Interviewer: The starting design is a 68-residue minibinder against a periplasmic serine protease from Paenibacillus, possibly just one domain of it.

Target: MRNDWFQLSQDMRVRGALEPRGVKEAIRPEWLKGEDLRELERANLHFALQPSHQPVAVDLIERPYPLWSDPLKQLLQTFAPRLIFRLAGLMDAEREQLYPYWFLVPPQLACLNEDSQFDSSGRLTRLKVDADCLQTCIWPIVQAVDNRLHENVFLINLALAEAILRRDFTGLCMQRVEMTTAEPMV

Starting binder: MEEIIKEFEEKKEPIDKEIQELRLEFNKDNFKNYDKYMKKFQKIYKKLFKLIKKFKKEVEEAEEEEEQ

Predicted structure:
């Protein structure tokens, strides 16, 4: 169904999530906007992990820039085979363990409604999107863009949301998107 | 300490090149043969892990000598 959309985010309540170092210094915010992609192609993305007694390979590490687990990336690729993605190796040198993660660049969509609400620090508190924008969207996953946003907002369609729910992913939150519609003129 | 860091960076550079070349090859192959490429990545990263562990040990030893 194309009527329902969902915000996909990291569940911050999961303890022990992998914590890569140096991501903020190595990943450029322009790449998330689909800009300077030649520089992304040349980037050698691998990051040492903070030491952890019982690390948990959550399927989305959202901050400082989003990195997607290999199983989740493979599912996303099935739905969107032309997504831009680059391997980001998370390294536990002491355990000699490589965790393959992916940096993804979803299509961007300026779909936030003007009635979306932000708190005094500029954080998004109530997400509202234009229904016409999402009802015509051909991409199963998009990054919402808006001059008011200081955080990454990923929106997925119903088919992808159901596919995620049928699998054993860890550390994901999924929230139905509040959409606005104009009343028809009589 | 400066010499230890320089040696690490010099030894890391060819490993970083191997990783980057394999990434580009994987992209050109349209991500086919996933298991083959992942096994190759793990072999190269194993070399990198050994280098990182050696570097950390050398830094710890140099810092202990400076404190004495």

How does it sit?

Designer: The binder's first helix runs along target residues E41 to H46. Its second lays F41, Y45 and F49 across the target's hydrophobic L87, M91 and L98, and the connecting loop reaches target W102. All structures are models, and every binding outcome is a prediction drawn from them.

Interviewer: After Q20→L/L24→Q in the binder, does binding go down?

Designer: No, predicted binding goes up, making this the baseline. The hydrogen bond to target E41's backbone passes from position 20 to the new Q24, while L20 rests against target R42. Swapping polar and greasy side chains may suit this edge, though neither substitution is tested alone.

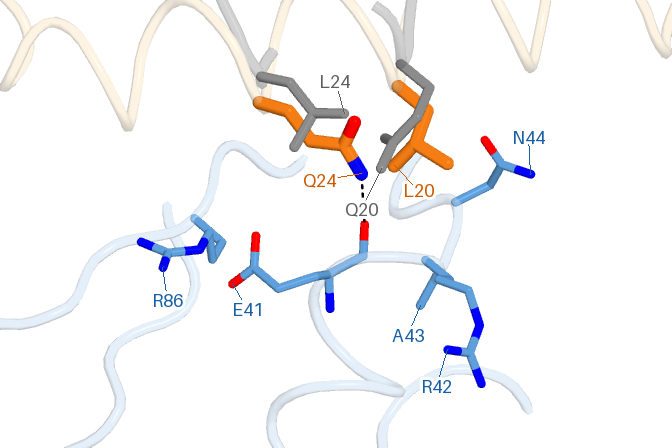
Q20→L/L24→Q near target E41 and R42, with old side chains gray, new ones orange and target residues blue. Throughout, dashed lines are the polar contacts of just the one model drawn; some don't hold up in repeat predictions, and the text doesn't count them.

Interviewer: Does Q24→K/Y34→R/F49→V/K53→R make the binder less effective?

Designer: Yes, far less in the prediction, with no reliable placement. Baseline Y34 hydrogen-bonds to target D70, and F49 covers the target's M91 region. Valine may be too small there, but the blame cannot be divided.

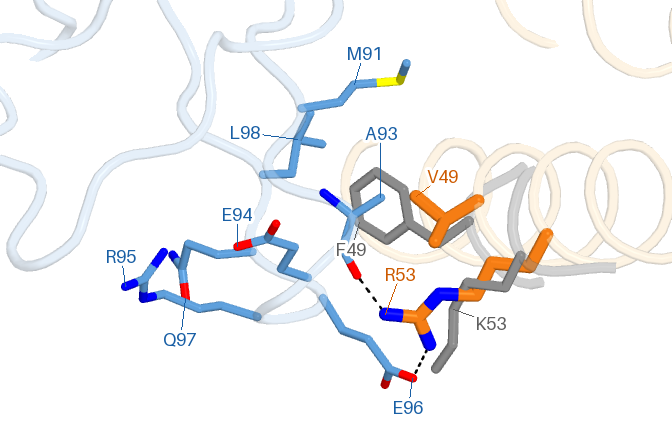
F49→V/K53→R near target M91, A93 and E96.

Interviewer: Is K6→R/F31→Q/Q42→M/K56→R better, worse or the same as the baseline?

Designer: Better, as modelled, and all are kept. In the loop, Q31 trades aromatic contact with target F85 for hydrogen bonds to its backbone and to target K73, still touching W102. M42 keeps the contact with target L98, plausibly a better hydrophobic match. R56 preserves a salt bridge to target E94, and position 6 makes no lasting contact.

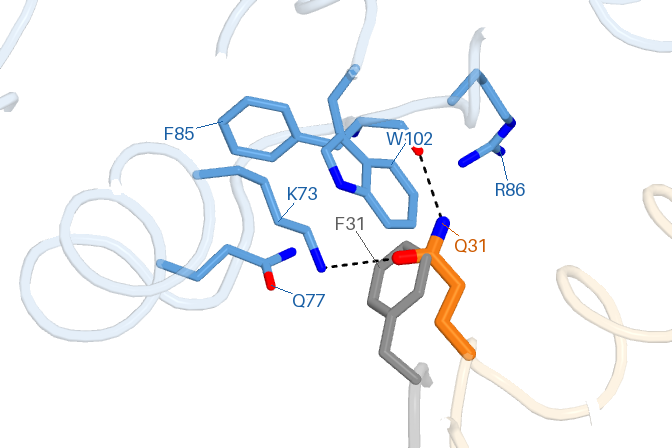
F31→Q beside target K73, F85 and W102.

Interviewer: Does binding survive L20→H/R23→N/F41→P/L48→K intact?

Designer: No, predicted binding weakens sharply, and the placement is uncertain. Asparagine probably cannot match R23's reach to the target backbone. Proline at 41 may disrupt the second helix, and K48 puts charge where leucine met target H46 and M91.

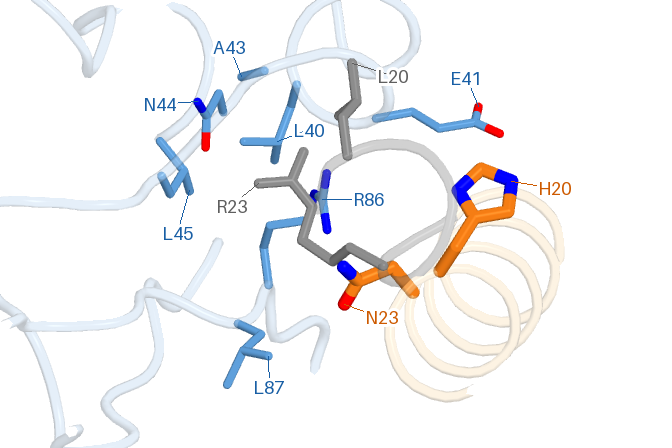
R23→N/L20→H near target E41, A43 and L87.

Interviewer: With N27→L/K53→A, does binding drop?

Designer: Yes, steeply in the prediction, with no settled arrangement. Leucine cannot reproduce N27's hydrogen bond to target E41, nor alanine K53's salt bridge to target E96. Either loss could matter.

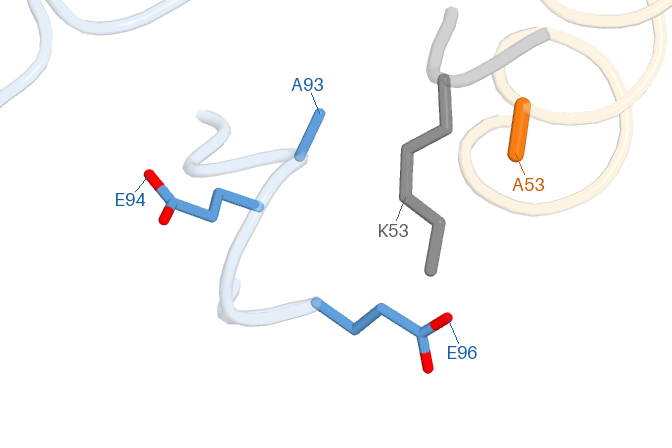
K53→A beside target A93, E94 and E96.

Interviewer: Does E7→D/Y34→L leave the binder less effective?

Designer: No, it is predicted to be more effective and becomes the baseline. Position 34, on the second helix, gives up its hydrogen bond to target D70 but now also touches target L87, P100 and W102. Leucine seems to suit that hydrophobic patch, whereas position 7 has no stable contact. The first helix's contacts also shift from target H46 toward N44.

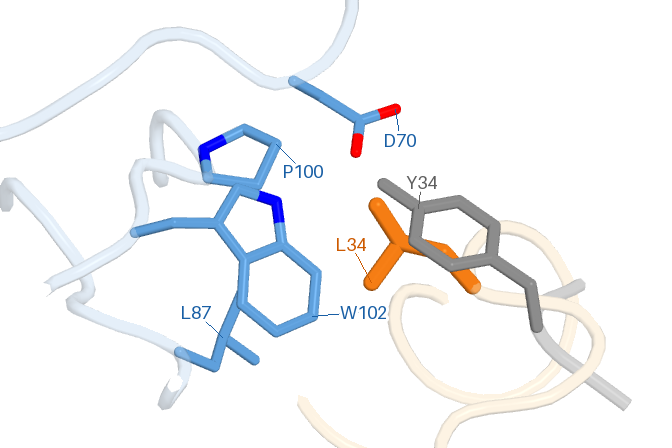
Y34→L among target D70, L87, P100 and W102.

Interviewer: How does R23→T/K53→R compare with the baseline?

Designer: Far worse, by prediction, with no dependable docking. R23 hydrogen-bonds to the backbone of target A43 and L87, a span threonine is probably too short for. R53 keeps its charge, but may still contribute to the loss.

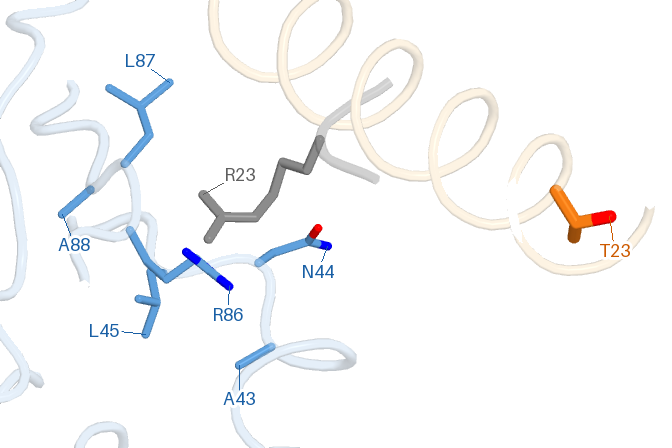
R23→T, laid onto the earlier design's pose, near target A43, N44 and L87.

Interviewer: Does binding hold through L20→E/Y45→S/L48→P/R56→T?

Designer: No, modelled binding falls greatly, and the binder's position is unresolved. Serine removes the ring lying against target H46, M91 and L98, while threonine forfeits the salt bridge to target E94. L48 only grazes the target, but proline there could distort the helix.

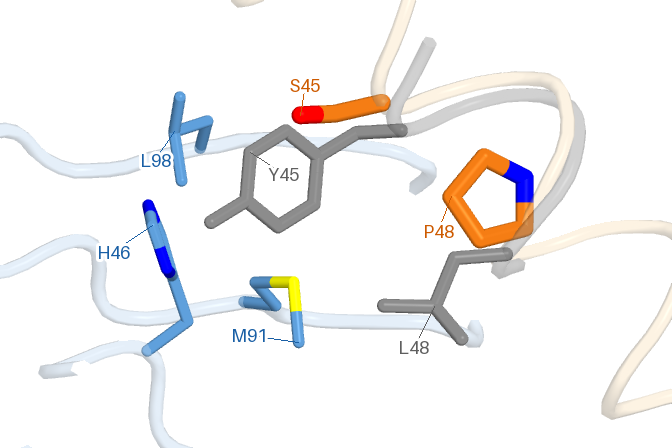
Y45→S/L48→P near target H46, M91 and L98.

Interviewer: After L34→Y/Y45→T, is binding lower?

Designer: Yes, predicted binding declines. Y34 regains its hydrogen bond to target D70 but leaves the hydrophobic patch, again suggesting leucine fits better. T45 still touches target M91 and L98 but loses H46, which may also cost something.

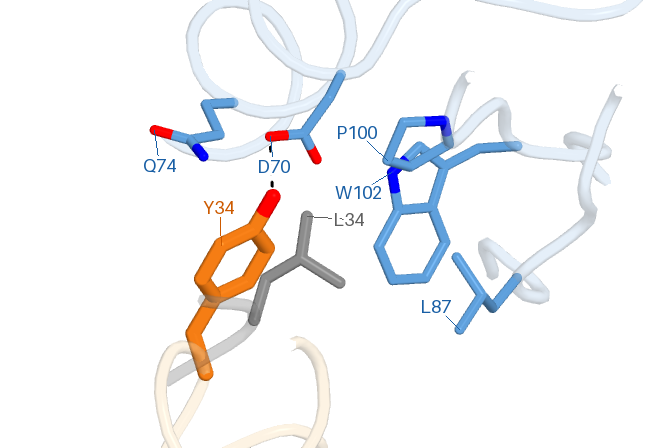
L34→Y near target D70, P100 and W102.

Interviewer: Does N27→W/F49→Y make it a poorer binder?

Designer: Yes, much poorer in the model, with no trustworthy fit. N27 only brushes target E41 and R86, and tryptophan may crowd that spot. Tyrosine adds a hydroxyl that could be awkward where F49 meets target M91 and A93.

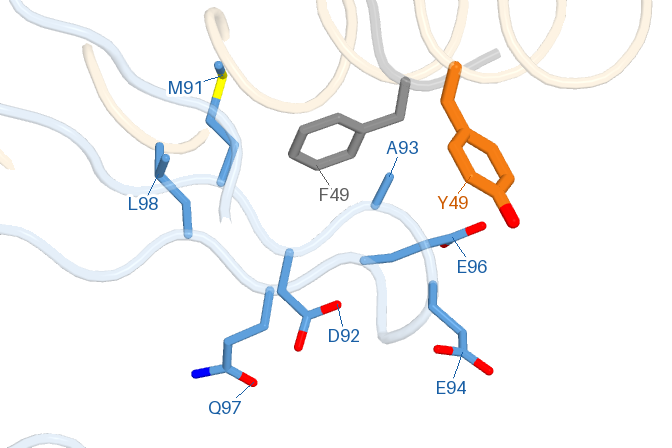
F49→Y beside target M91, A93 and Q97.

Interviewer: Is L20→Q/R23→T/N27→Y/M42→Q better, worse or the same?

Designer: Far worse, as computed, and the mutant cannot be placed reliably. Losing R23's backbone bonds is again a suspect, alongside added bulk at 27 and polar replacements against target R42 and L98.

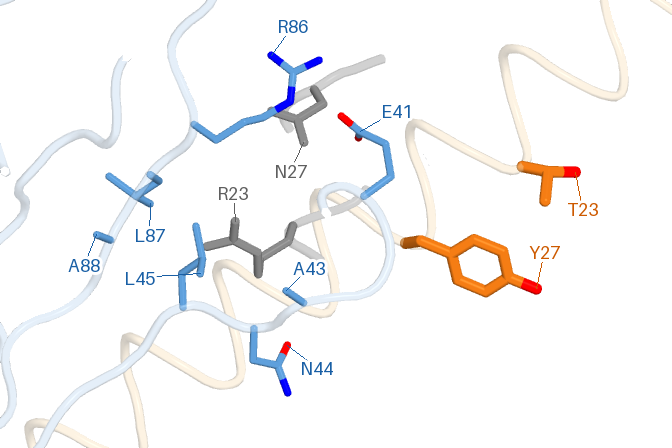
R23→T/N27→Y, laid onto the earlier design's pose, near target E41, A43 and R86.

Interviewer: Does binding come through F26→L/F41→Y intact?

Designer: No, it is predicted to weaken greatly. Yet both positions still touch target L87, and L26 still reaches target W102. The first helix rearranges around target N44, but the contacts don't explain so large a loss.

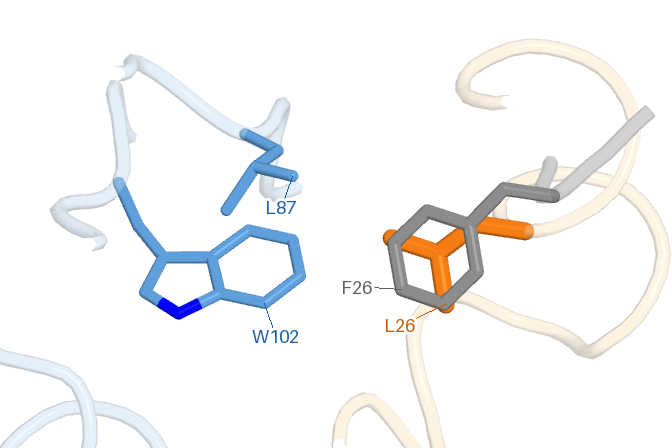
F26→L against target L87 and W102.

Interviewer: Does binding fall with N27→D/F49→W?

Designer: Yes, heavily in the prediction, leaving the arrangement uncertain. Aspartate could repel target E41, and tryptophan may be too large for F49's place beside target M91 and A93.

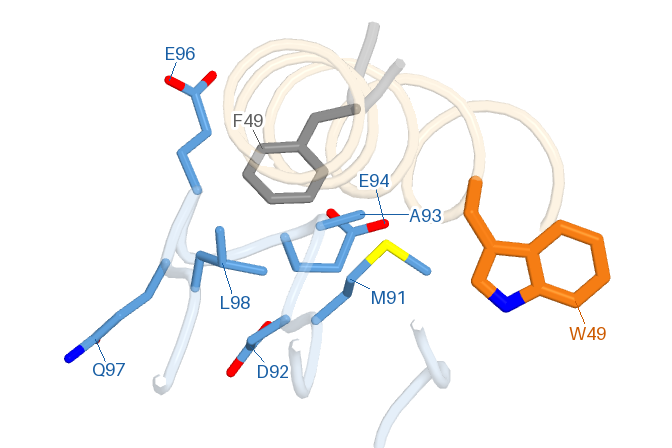
F49→W, laid onto the earlier design's pose, near target M91, A93 and Q97.

Interviewer: Does L20→Q/R23→Q render the binder less effective?

Designer: Yes, less effective as modelled. Q20 only skims target R42 and N44. Q23 hydrogen-bonds to target H46 instead of the A43 and L87 backbone, apparently an incomplete replacement for arginine.

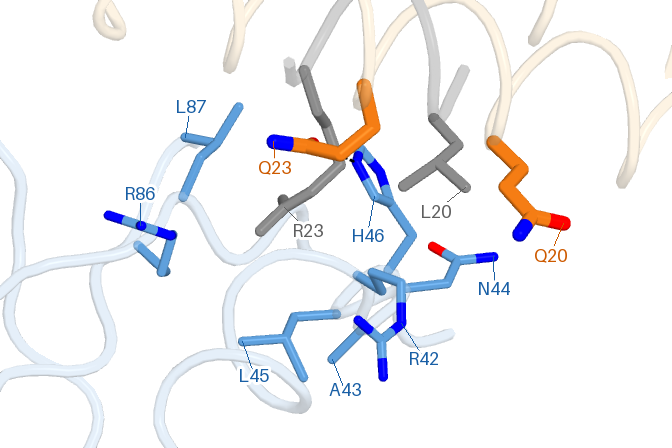
R23→Q/L20→Q near target R42, N44, H46 and L87.

Interviewer: Where does F26→L/Y45→E stand against the baseline?

Designer: Far worse, in the prediction. L26 loses target W102 this time. E45 keeps a hydrogen bond to target H46 but no longer lies against it or L98, suggesting that the ring matters beyond the bond.

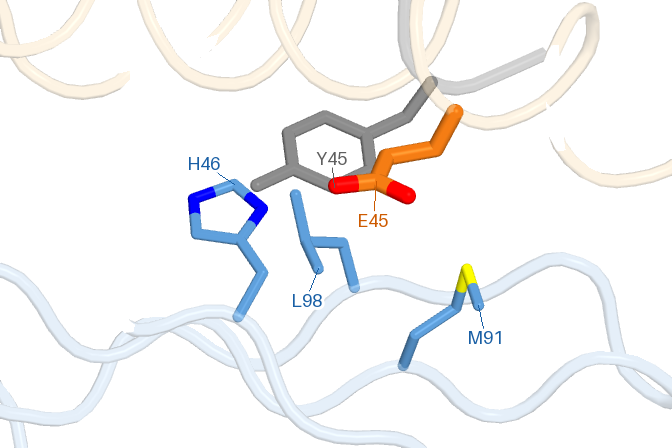
Y45→E beside target H46, M91 and L98.

Interviewer: Which design comes out best?

Designer: The one carrying K6→R/E7→D/Q20→L/L24→Q/F31→Q/Y34→L/Q42→M/K56→R. Its modelled interface is confident, and it is predicted to bind far better than the start.

Final binder: MEEIIRDFEEKKEPIDKEILELRQEFNKDNQKNLDKYMKKFMKIYKKLFKLIKKFRKEVEEAEEEEEQ

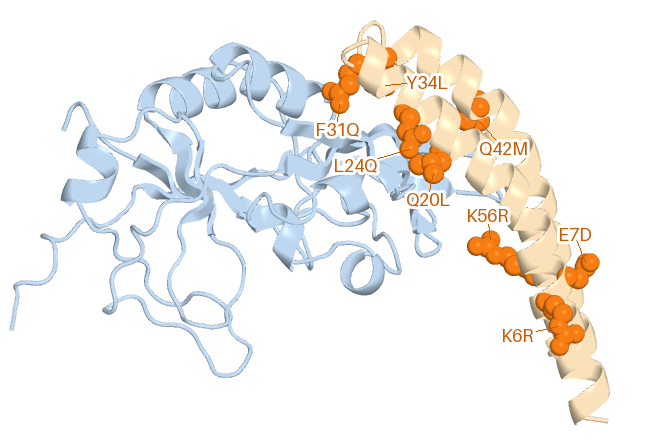
The final complex, with the target pale blue, the binder pale orange and side chains differing from the start as orange spheres.

Interviewer: What does this target want from a binder?

Designer: The predictions favor hydrophobic cover, with binder F26, L34 and F41 around target L87, and M42, Y45 and F49 across the M91 and L98 surface. At the edge, they favor L20 against target R42, and a long R23 with Q24 and Q31 to hydrogen-bond to the target backbone. Positive side chains at binder 53 and 56 pair with target E96 and E94.

They disfavor shortening R23, replacing N27 or the aromatics at 26, 41, 45 and 49, and putting proline in the second helix. Since every mutant combines substitutions, each single-position preference remains an inference.